Interviewer: A phenylalanine sits in a loop of our target, a UBC core domain-containing protein from Rotaria, facing a 63-residue minibinder.

The target sequence is: MIAPIRISMTRDTVQIRRLYREIQQLKKLSSSIFLLDYDPFSDDDESLTGSKAVPSLLIAGRILPTSEPFRQRSFRISITLTPEYPFEPPAVRFLTPIYHPNIMENGTICIKLLNGYWNYNPCVTFSDIIIAVEKQISTPDLEFSIRPNVAMEYMEKREEYNRQALQYVLQWGLPRV

The starting binder is: MSDRERRELRERLKNEFHEAVRSGELDEFIINEMLSQLDPDDEEDRQFIAWLLISYGYYIYNQ

Folding the sequences together gives this model.
Amino acid sequence: MIAPIRISMTRDTVQIRRLYREIQQLKKLSSSIFLLDYDPFSDDDESLTGSKAVPSLLIAGRILPTSEPFRQRSFRISITLTPEYPFEPPAVRFLTPIYHPNIMENGTICIKLLNGYWNYNPCVTFSDIIIAVEKQISTPDLEFSIRPNVAMEYMEKREEYNRQALQYVLQWGLPRV
Amino acid sequence: MSDRERRELRERLKNEFHEAVRSGELDEFIINEMLSQLDPDDEEDRQFIAWLLISYGYYIYNQ
């Protein structure tokens, strides 16, 4: 019985055991594409002494893209869990502004892997999600983009898209280390 | 059954699944009752059946 288990006294054992495994997996994930910034099971005395029941868990870290122009920097993302996790998918949101056809200005990203029961099930891991996010950055989904103007620019004015994307990377991107 | 009625059925069964997980009452009988209401010839029902079976398997494995 450790302090991280007390973070959410209302969560059932299945959720807590699953979350622990996911965090250990993320720590083992090659840091070539993701850096975990907050471990929900860490012994941060100030967060633990708050003793608040948290209705949802938040995991935060930095994605490290492998494609230009995004590979020059890193981007903070959050993974937010609902009470139904892992039977419902987590929500992924970019906290660092990024110019991309599949990422809204508010940071919402649409990933096929997390789209309802067609692609998501409890066996999908945080590592799978991180890999899918990195892949989506490198290879935009242009068929049904949530940012149709940016998708059109990508297809028809690639130099302008690249310039805008690089401008965002240089303005908002975080160090990769 | 109409496409709308099938979507509403899947939504209801999903909610019942979550409730059974929360109550600790999920078992093979409940899953079989849910499966009996789905049409394996319907593509969206097939995907939902797959989700049910994987999710139930996960639930059982982690008891």

How do they meet?

Designer: That residue is the target's Phe87, flanked by Glu84 and Glu88, and the binder's first and third helices both lie against it. The third also meets another target loop, carrying Tyr117, Trp118, Asn121 and Pro122. Nothing here comes from a binding measurement: every structure and effect is a prediction.

Interviewer: What does His18→Leu do in the binder's first helix?

Designer: Predicted binding stays about the same. Histidine touches the target's Glu84, Phe87 and Glu88, hydrogen-bonding to Glu88. Leucine cannot make that bond but still rests on Phe87 and Glu88, so the bond appears dispensable. The starting design remains the current lead.

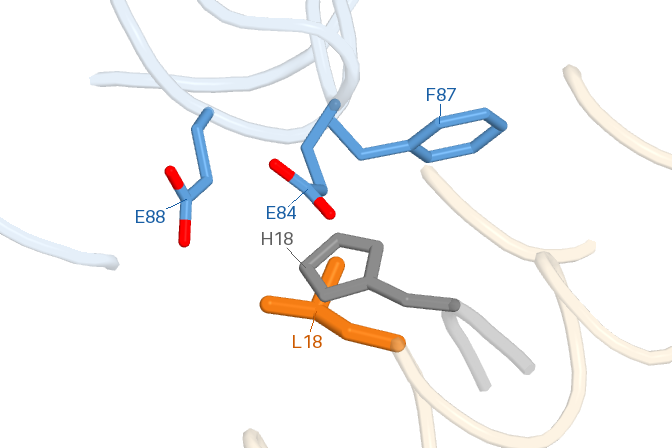
His18→Leu beside the target's Glu84, Phe87 and Glu88, with the old side chain gray, the new one orange and target residues blue. Here and below, any dashes link polar atoms that lie close in one sampled model; only those that persist from model to model count as bonds in the text.

Interviewer: And Phe17→Tyr together with Glu44→Lys?

Designer: The pair is expected to hurt badly and is dropped. Phe17 normally lies against the target's Phe87, and Glu44 against its Trp118, but this variant finds no reliable placement. Either the added hydroxyl or the reversed charge could be responsible.

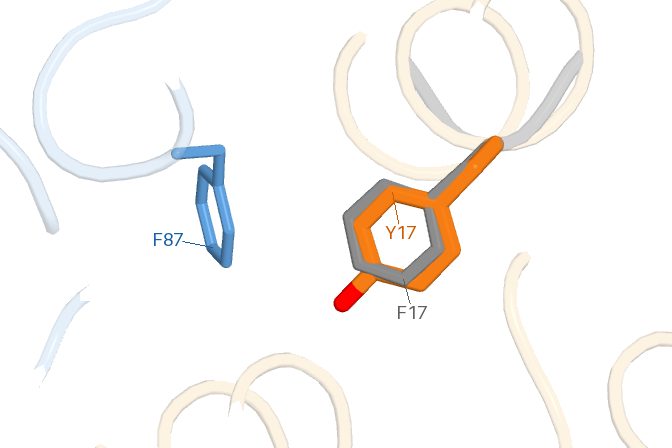
Phe17→Tyr near the target's Phe87, with the variant overlaid on the earlier design's pose.

Interviewer: What about Ser55→Phe, in the third helix?

Designer: The modelled interaction gets much weaker, so serine stays. Its small side chain fits against the target's Phe87 and Pro122, whereas with phenylalanine the docking becomes uncertain. I infer that there is no room for a large ring.

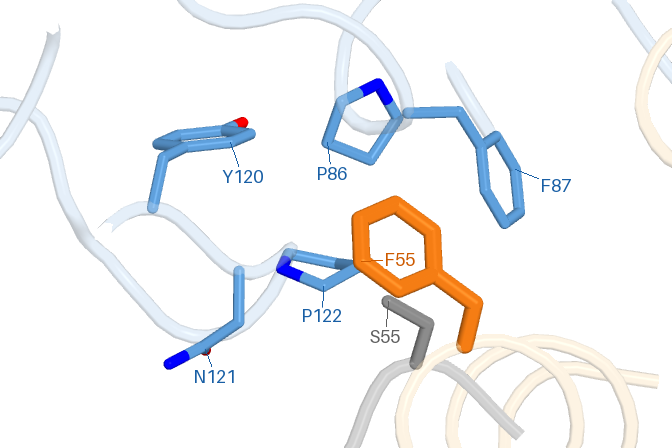
Ser55→Phe among the target's Pro86, Phe87, Asn121 and Pro122.

Interviewer: How does Asp42→Tyr with Gln47→Ala fare?

Designer: This variant is predicted to bind more tightly and becomes the current lead. Position 42, in a binder loop, has no lasting target contact before or after. Ala47 touches the target's Tyr117 and Trp118 as glutamine does, and the binder's Arg46 and Ala50 now reach Trp118 too, although its Asn62 loses a backbone hydrogen bond to the target's Arg17. A shorter side chain may let the helix settle against Trp118, but neither edit is tested alone.

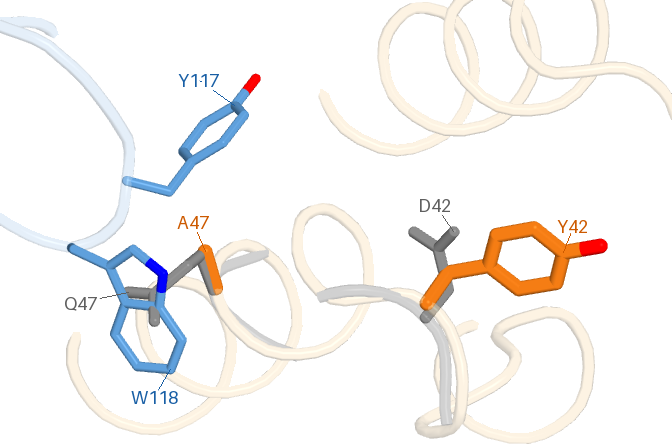
Gln47→Ala and Asp42→Tyr, shown with the target's Tyr117 and Trp118 and the old binder overlaid on the new pose.

Interviewer: What happens with His18→Ser and Tyr59→Asp?

Designer: That is a far poorer predicted binder, and we keep neither edit. Both original rings border the target's Phe87, and the variant has no dependable pose. Small polar replacements may leave Phe87 too exposed, though I cannot divide the blame.

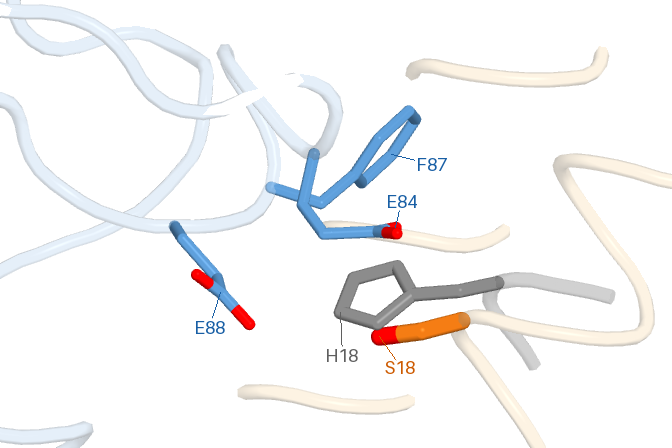
His18→Ser facing the target's Glu84, Phe87 and Glu88.

Interviewer: And Ala47→Thr plus Tyr58→Phe?

Designer: Predicted binding is much weaker, so the current lead stands. Phe58 keeps tyrosine's contacts with the target's Pro86, Phe87 and Pro122, and touches its Arg18 without the former hydrogen bond. Thr47 still meets the target's Tyr117 and Trp118, but the binder's Arg46 and Ala50 leave Trp118. The branched threonine may push that end of the helix away, although the edit at 58 could also contribute.

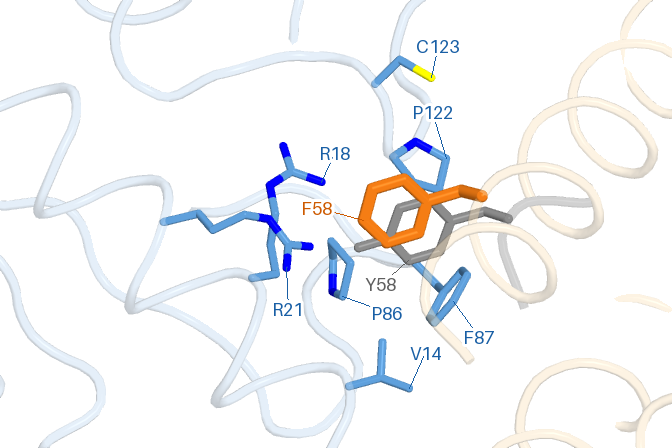
Tyr58→Phe surrounded by the target's Arg18, Pro86, Phe87 and Pro122.

Interviewer: Suppose we combine Ile54→Asn and Tyr58→Asn?

Designer: Together they are expected to hurt greatly, and both are discarded. Ile54 ordinarily leans on the target's Asn121, while Tyr58 covers its Pro86, Phe87 and Pro122. No convincing complex emerges with the asparagines, which offer less nonpolar surface and tend to suit helices poorly.

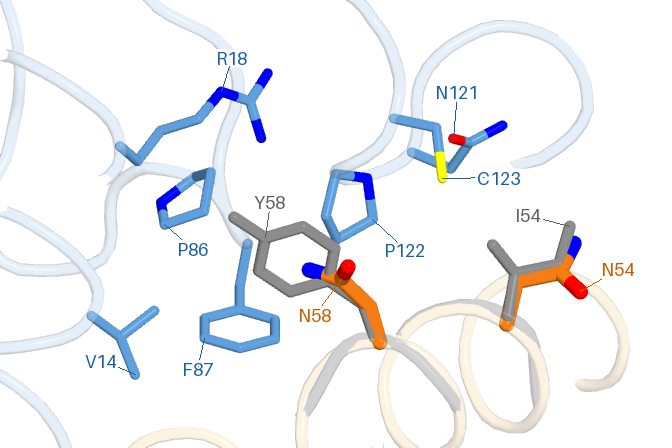
Tyr58→Asn and Ile54→Asn near the target's Pro86, Phe87, Asn121 and Pro122, with the variant superposed on the earlier pose.

Interviewer: What do Phe48→Met and Asn62→His give?

Designer: A much weaker modelled interaction, so they are left out. Met48 touches the target's Tyr117, as phenylalanine does. Asn62 only grazes the target's Val14 and Arg17, and histidine holds no stable contact. Again the binder's Arg46 and Ala50 come off the target's Trp118, which may matter, but I cannot assign that shift to one edit.

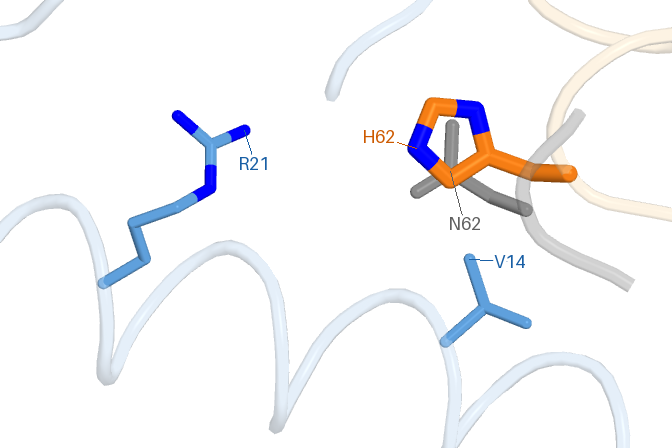
Asn62→His near the target's Val14 and Arg21.

Interviewer: How about His18→Lys with Val21→Thr?

Designer: This is a poorer predicted binder and is set aside. Lys18 forms a salt bridge with the target's Glu88 but gives up Phe87, while the binder's Lys14 loses its own bridge to Glu88. Thr21 keeps valine's contact with Phe87 but loses the target's Arg11, and the binder's Tyr59 slips off Phe87. More polar surroundings may suit that ring poorly.

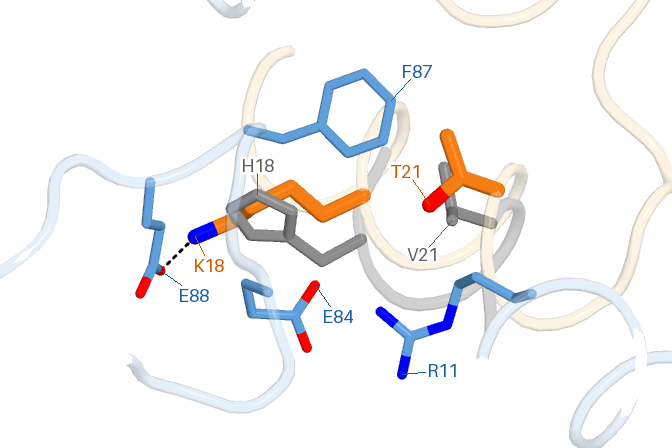
His18→Lys and Val21→Thr opposite the target's Arg11, Glu84, Phe87 and Glu88.

Interviewer: What does His18→Leu do now that the binder carries Tyr42 and Ala47?

Designer: Here the modelled interaction gets stronger, and Leu18 joins the current lead. It lies against the target's Glu84 and Phe87, giving up histidine's hydrogen bond to Glu88. The binder also loses the Lys14 bridge to Glu88 and the Tyr59 contact with Phe87. Nonpolar cover for Phe87 may be worth more than those links, but the contacts do not really explain why the same edit is neutral in the starting design.

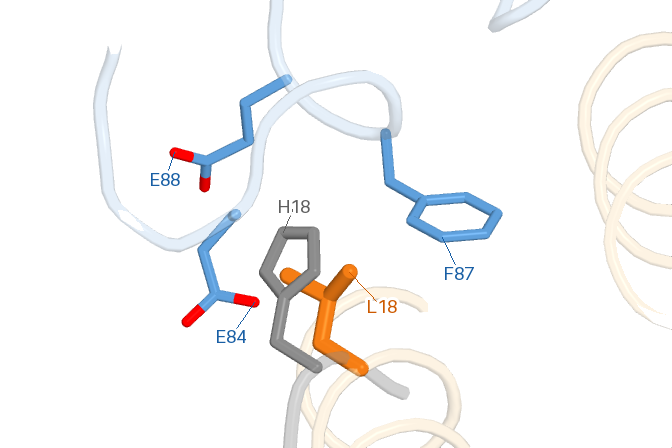
His18→Leu against the target's Glu84, Phe87 and Glu88.

Interviewer: And its neighbour, with Phe17→Leu?

Designer: That variant is predicted to bind far more weakly, so Phe17 is retained. Phenylalanine sits against the target's Phe87, which leucine scarcely reaches. Being hydrophobic seems insufficient here, and the ring's length and flat face probably matter.

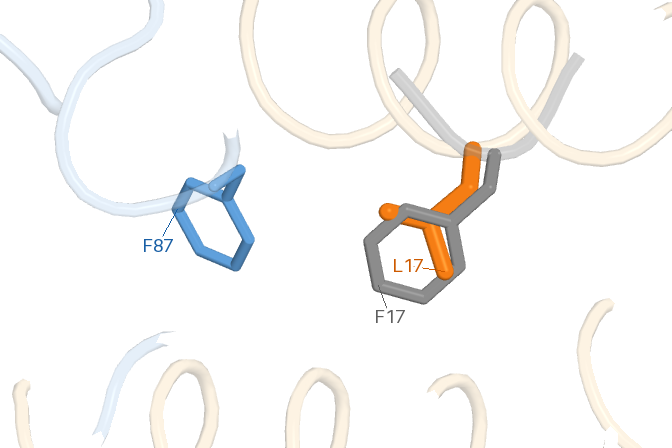
Phe17→Leu next to the target's Phe87.

Interviewer: What is the effect of Trp51→Met?

Designer: It is expected to hurt severely and goes no further. Tryptophan spans the target's Phe87, Tyr117 and Asn121, linking both loops. With methionine there is no trustworthy pose, presumably because a narrow, flexible chain cannot replace that broad surface.

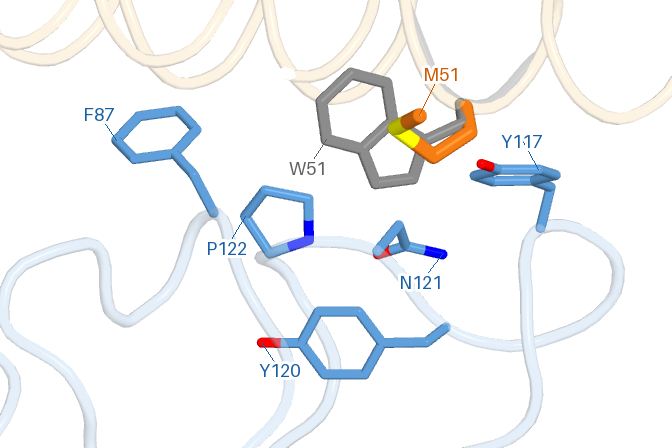
Trp51→Met between the target's Phe87, Tyr117 and Asn121.

Interviewer: And Tyr58→Trp?

Designer: It makes a better predicted binder, which becomes the current lead. Tryptophan keeps the contacts with the target's Pro86, Phe87 and Pro122, packs against its Arg18 and extends to its Val14. The binder's Asn62 also gains a hydrogen bond to the target's Arg21. Tyrosine's hydrogen bond to Arg18 is gone, so broad coverage seems to count for more than the hydroxyl.

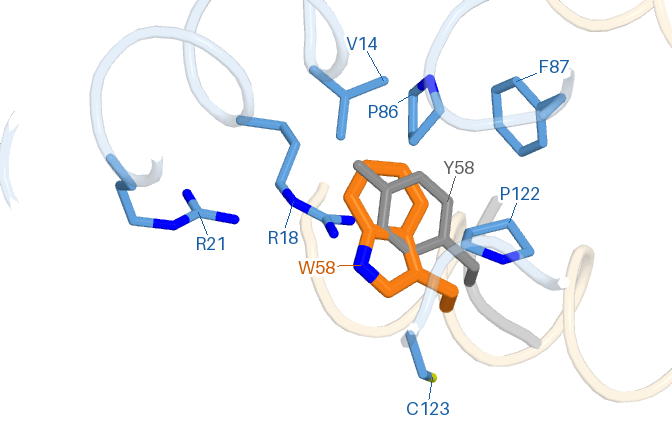
Tyr58→Trp amid the target's Val14, Arg18, Pro86, Phe87 and Pro122.

Interviewer: What comes of Ser23→Arg with Ile30→Val?

Designer: The modelled interaction is essentially unchanged, and neither is adopted. These positions, in the binder's first and second helices, have no persistent contact with the target in either form, which fits the result.

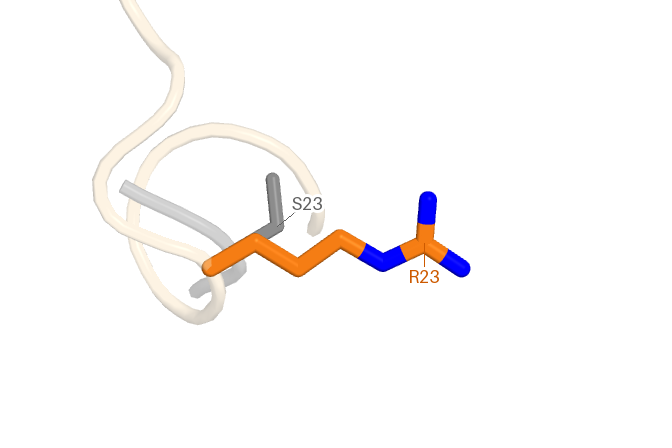
Ser23→Arg, with no target residue near enough to draw.

Interviewer: How does Tyr59→Phe compare?

Designer: It comes out about level in predicted binding, so Tyr59 stays. Tyrosine now just brushes the target's Val14 and Phe87, while phenylalanine settles against Phe87. The hydroxyl appears unnecessary, yet the firmer contact brings no clear benefit.

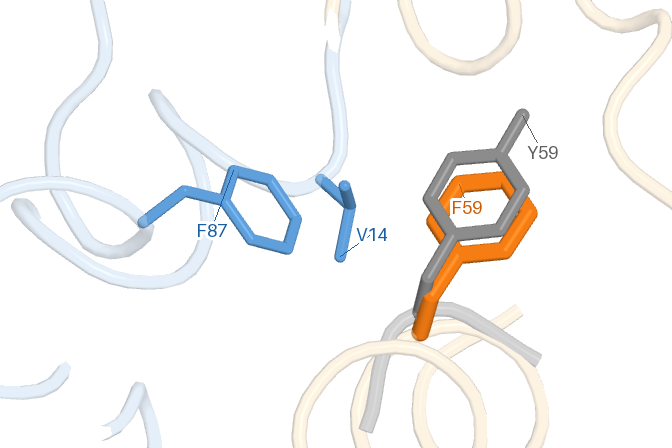
Tyr59→Phe beside the target's Val14 and Phe87.

Interviewer: And Phe48→Tyr?

Designer: The modelled interaction weakens sharply, and we keep phenylalanine. Either ring touches the target's Tyr117, but with tyrosine the binder's Arg46 and Ala50 lose the target's Trp118. The same loss accompanies the variant containing Met48, suggesting that phenylalanine's exact shape helps seat this end of the helix.

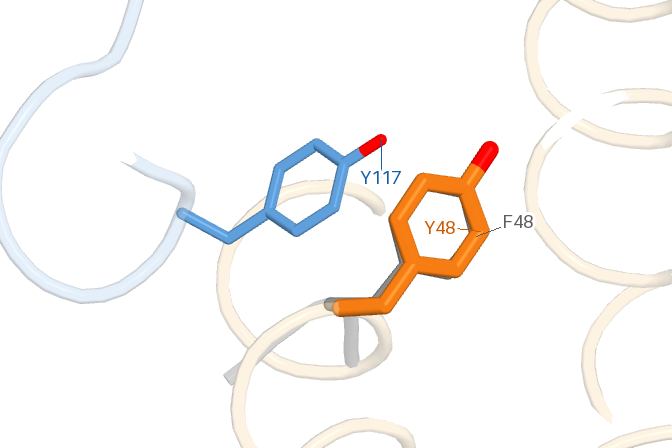
Phe48→Tyr alongside the target's Tyr117.

Interviewer: What about Ala50→Gln?

Designer: It is expected neither to help nor to hurt appreciably, so alanine remains. Both side chains touch the target's Trp118, and the position apparently has room for the longer, polar one.

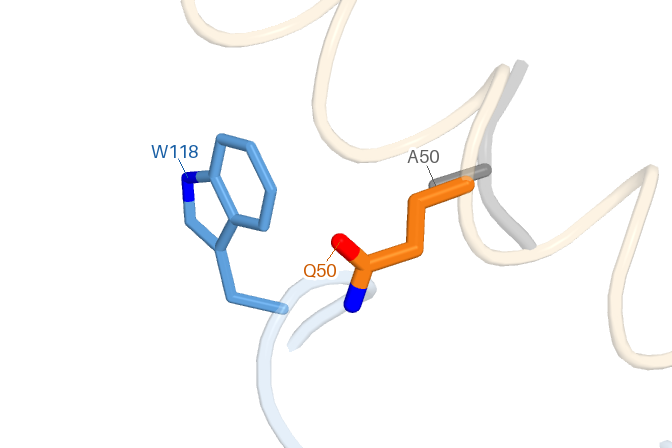
Ala50→Gln by the target's Trp118.

Interviewer: Which design is best overall?

Designer: The one carrying His18→Leu, Asp42→Tyr, Gln47→Ala and Tyr58→Trp. It is predicted to bind far more tightly than the starting design, with a confidently modelled interface.

Its sequence is: MSDRERRELRERLKNEFLEAVRSGELDEFIINEMLSQLDPDYEEDRAFIAWLLISYGWYIYNQ

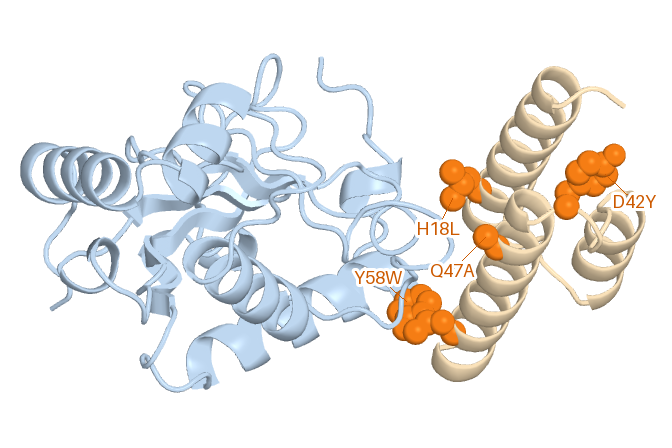
The final complex, with the target pale blue, the binder pale orange and the side chains that differ from the start as orange spheres.

Interviewer: So what does this target want from a binder?

Designer: The predictions favor a close, largely nonpolar fit around the target's Phe87. On the binder, that means phenylalanine at 17, leucine at 18 and valine at 21, with a small side chain at 55. They also favor broad aromatic surfaces: Trp51 links the two target loops, and Trp58 reaches from Phe87 and Pro122 to the helix bearing Val14 and Arg18.

Against the target's Tyr117 and Trp118, they favor phenylalanine at binder position 48 and probably a small residue at 47, with Arg46 and Ala50 resting on Trp118. Polar links remain at the edges, from the binder's Arg22 to the target's Glu84 and from its Asn62 to the target's Arg17 and Arg21, though their individual worth is untested. Binder positions 23, 30 and 50 tolerate the edits tried, and 59 accepts phenylalanine or tyrosine.

The predictions argue against bulk at 55, a hydroxyl on the ring at 48, and replacing the rings at 17 or 51 with slimmer aliphatic chains. Less certainly, because those edits come in pairs, they discourage trading the packing around Phe87 and Pro122 for small polar or charged side chains.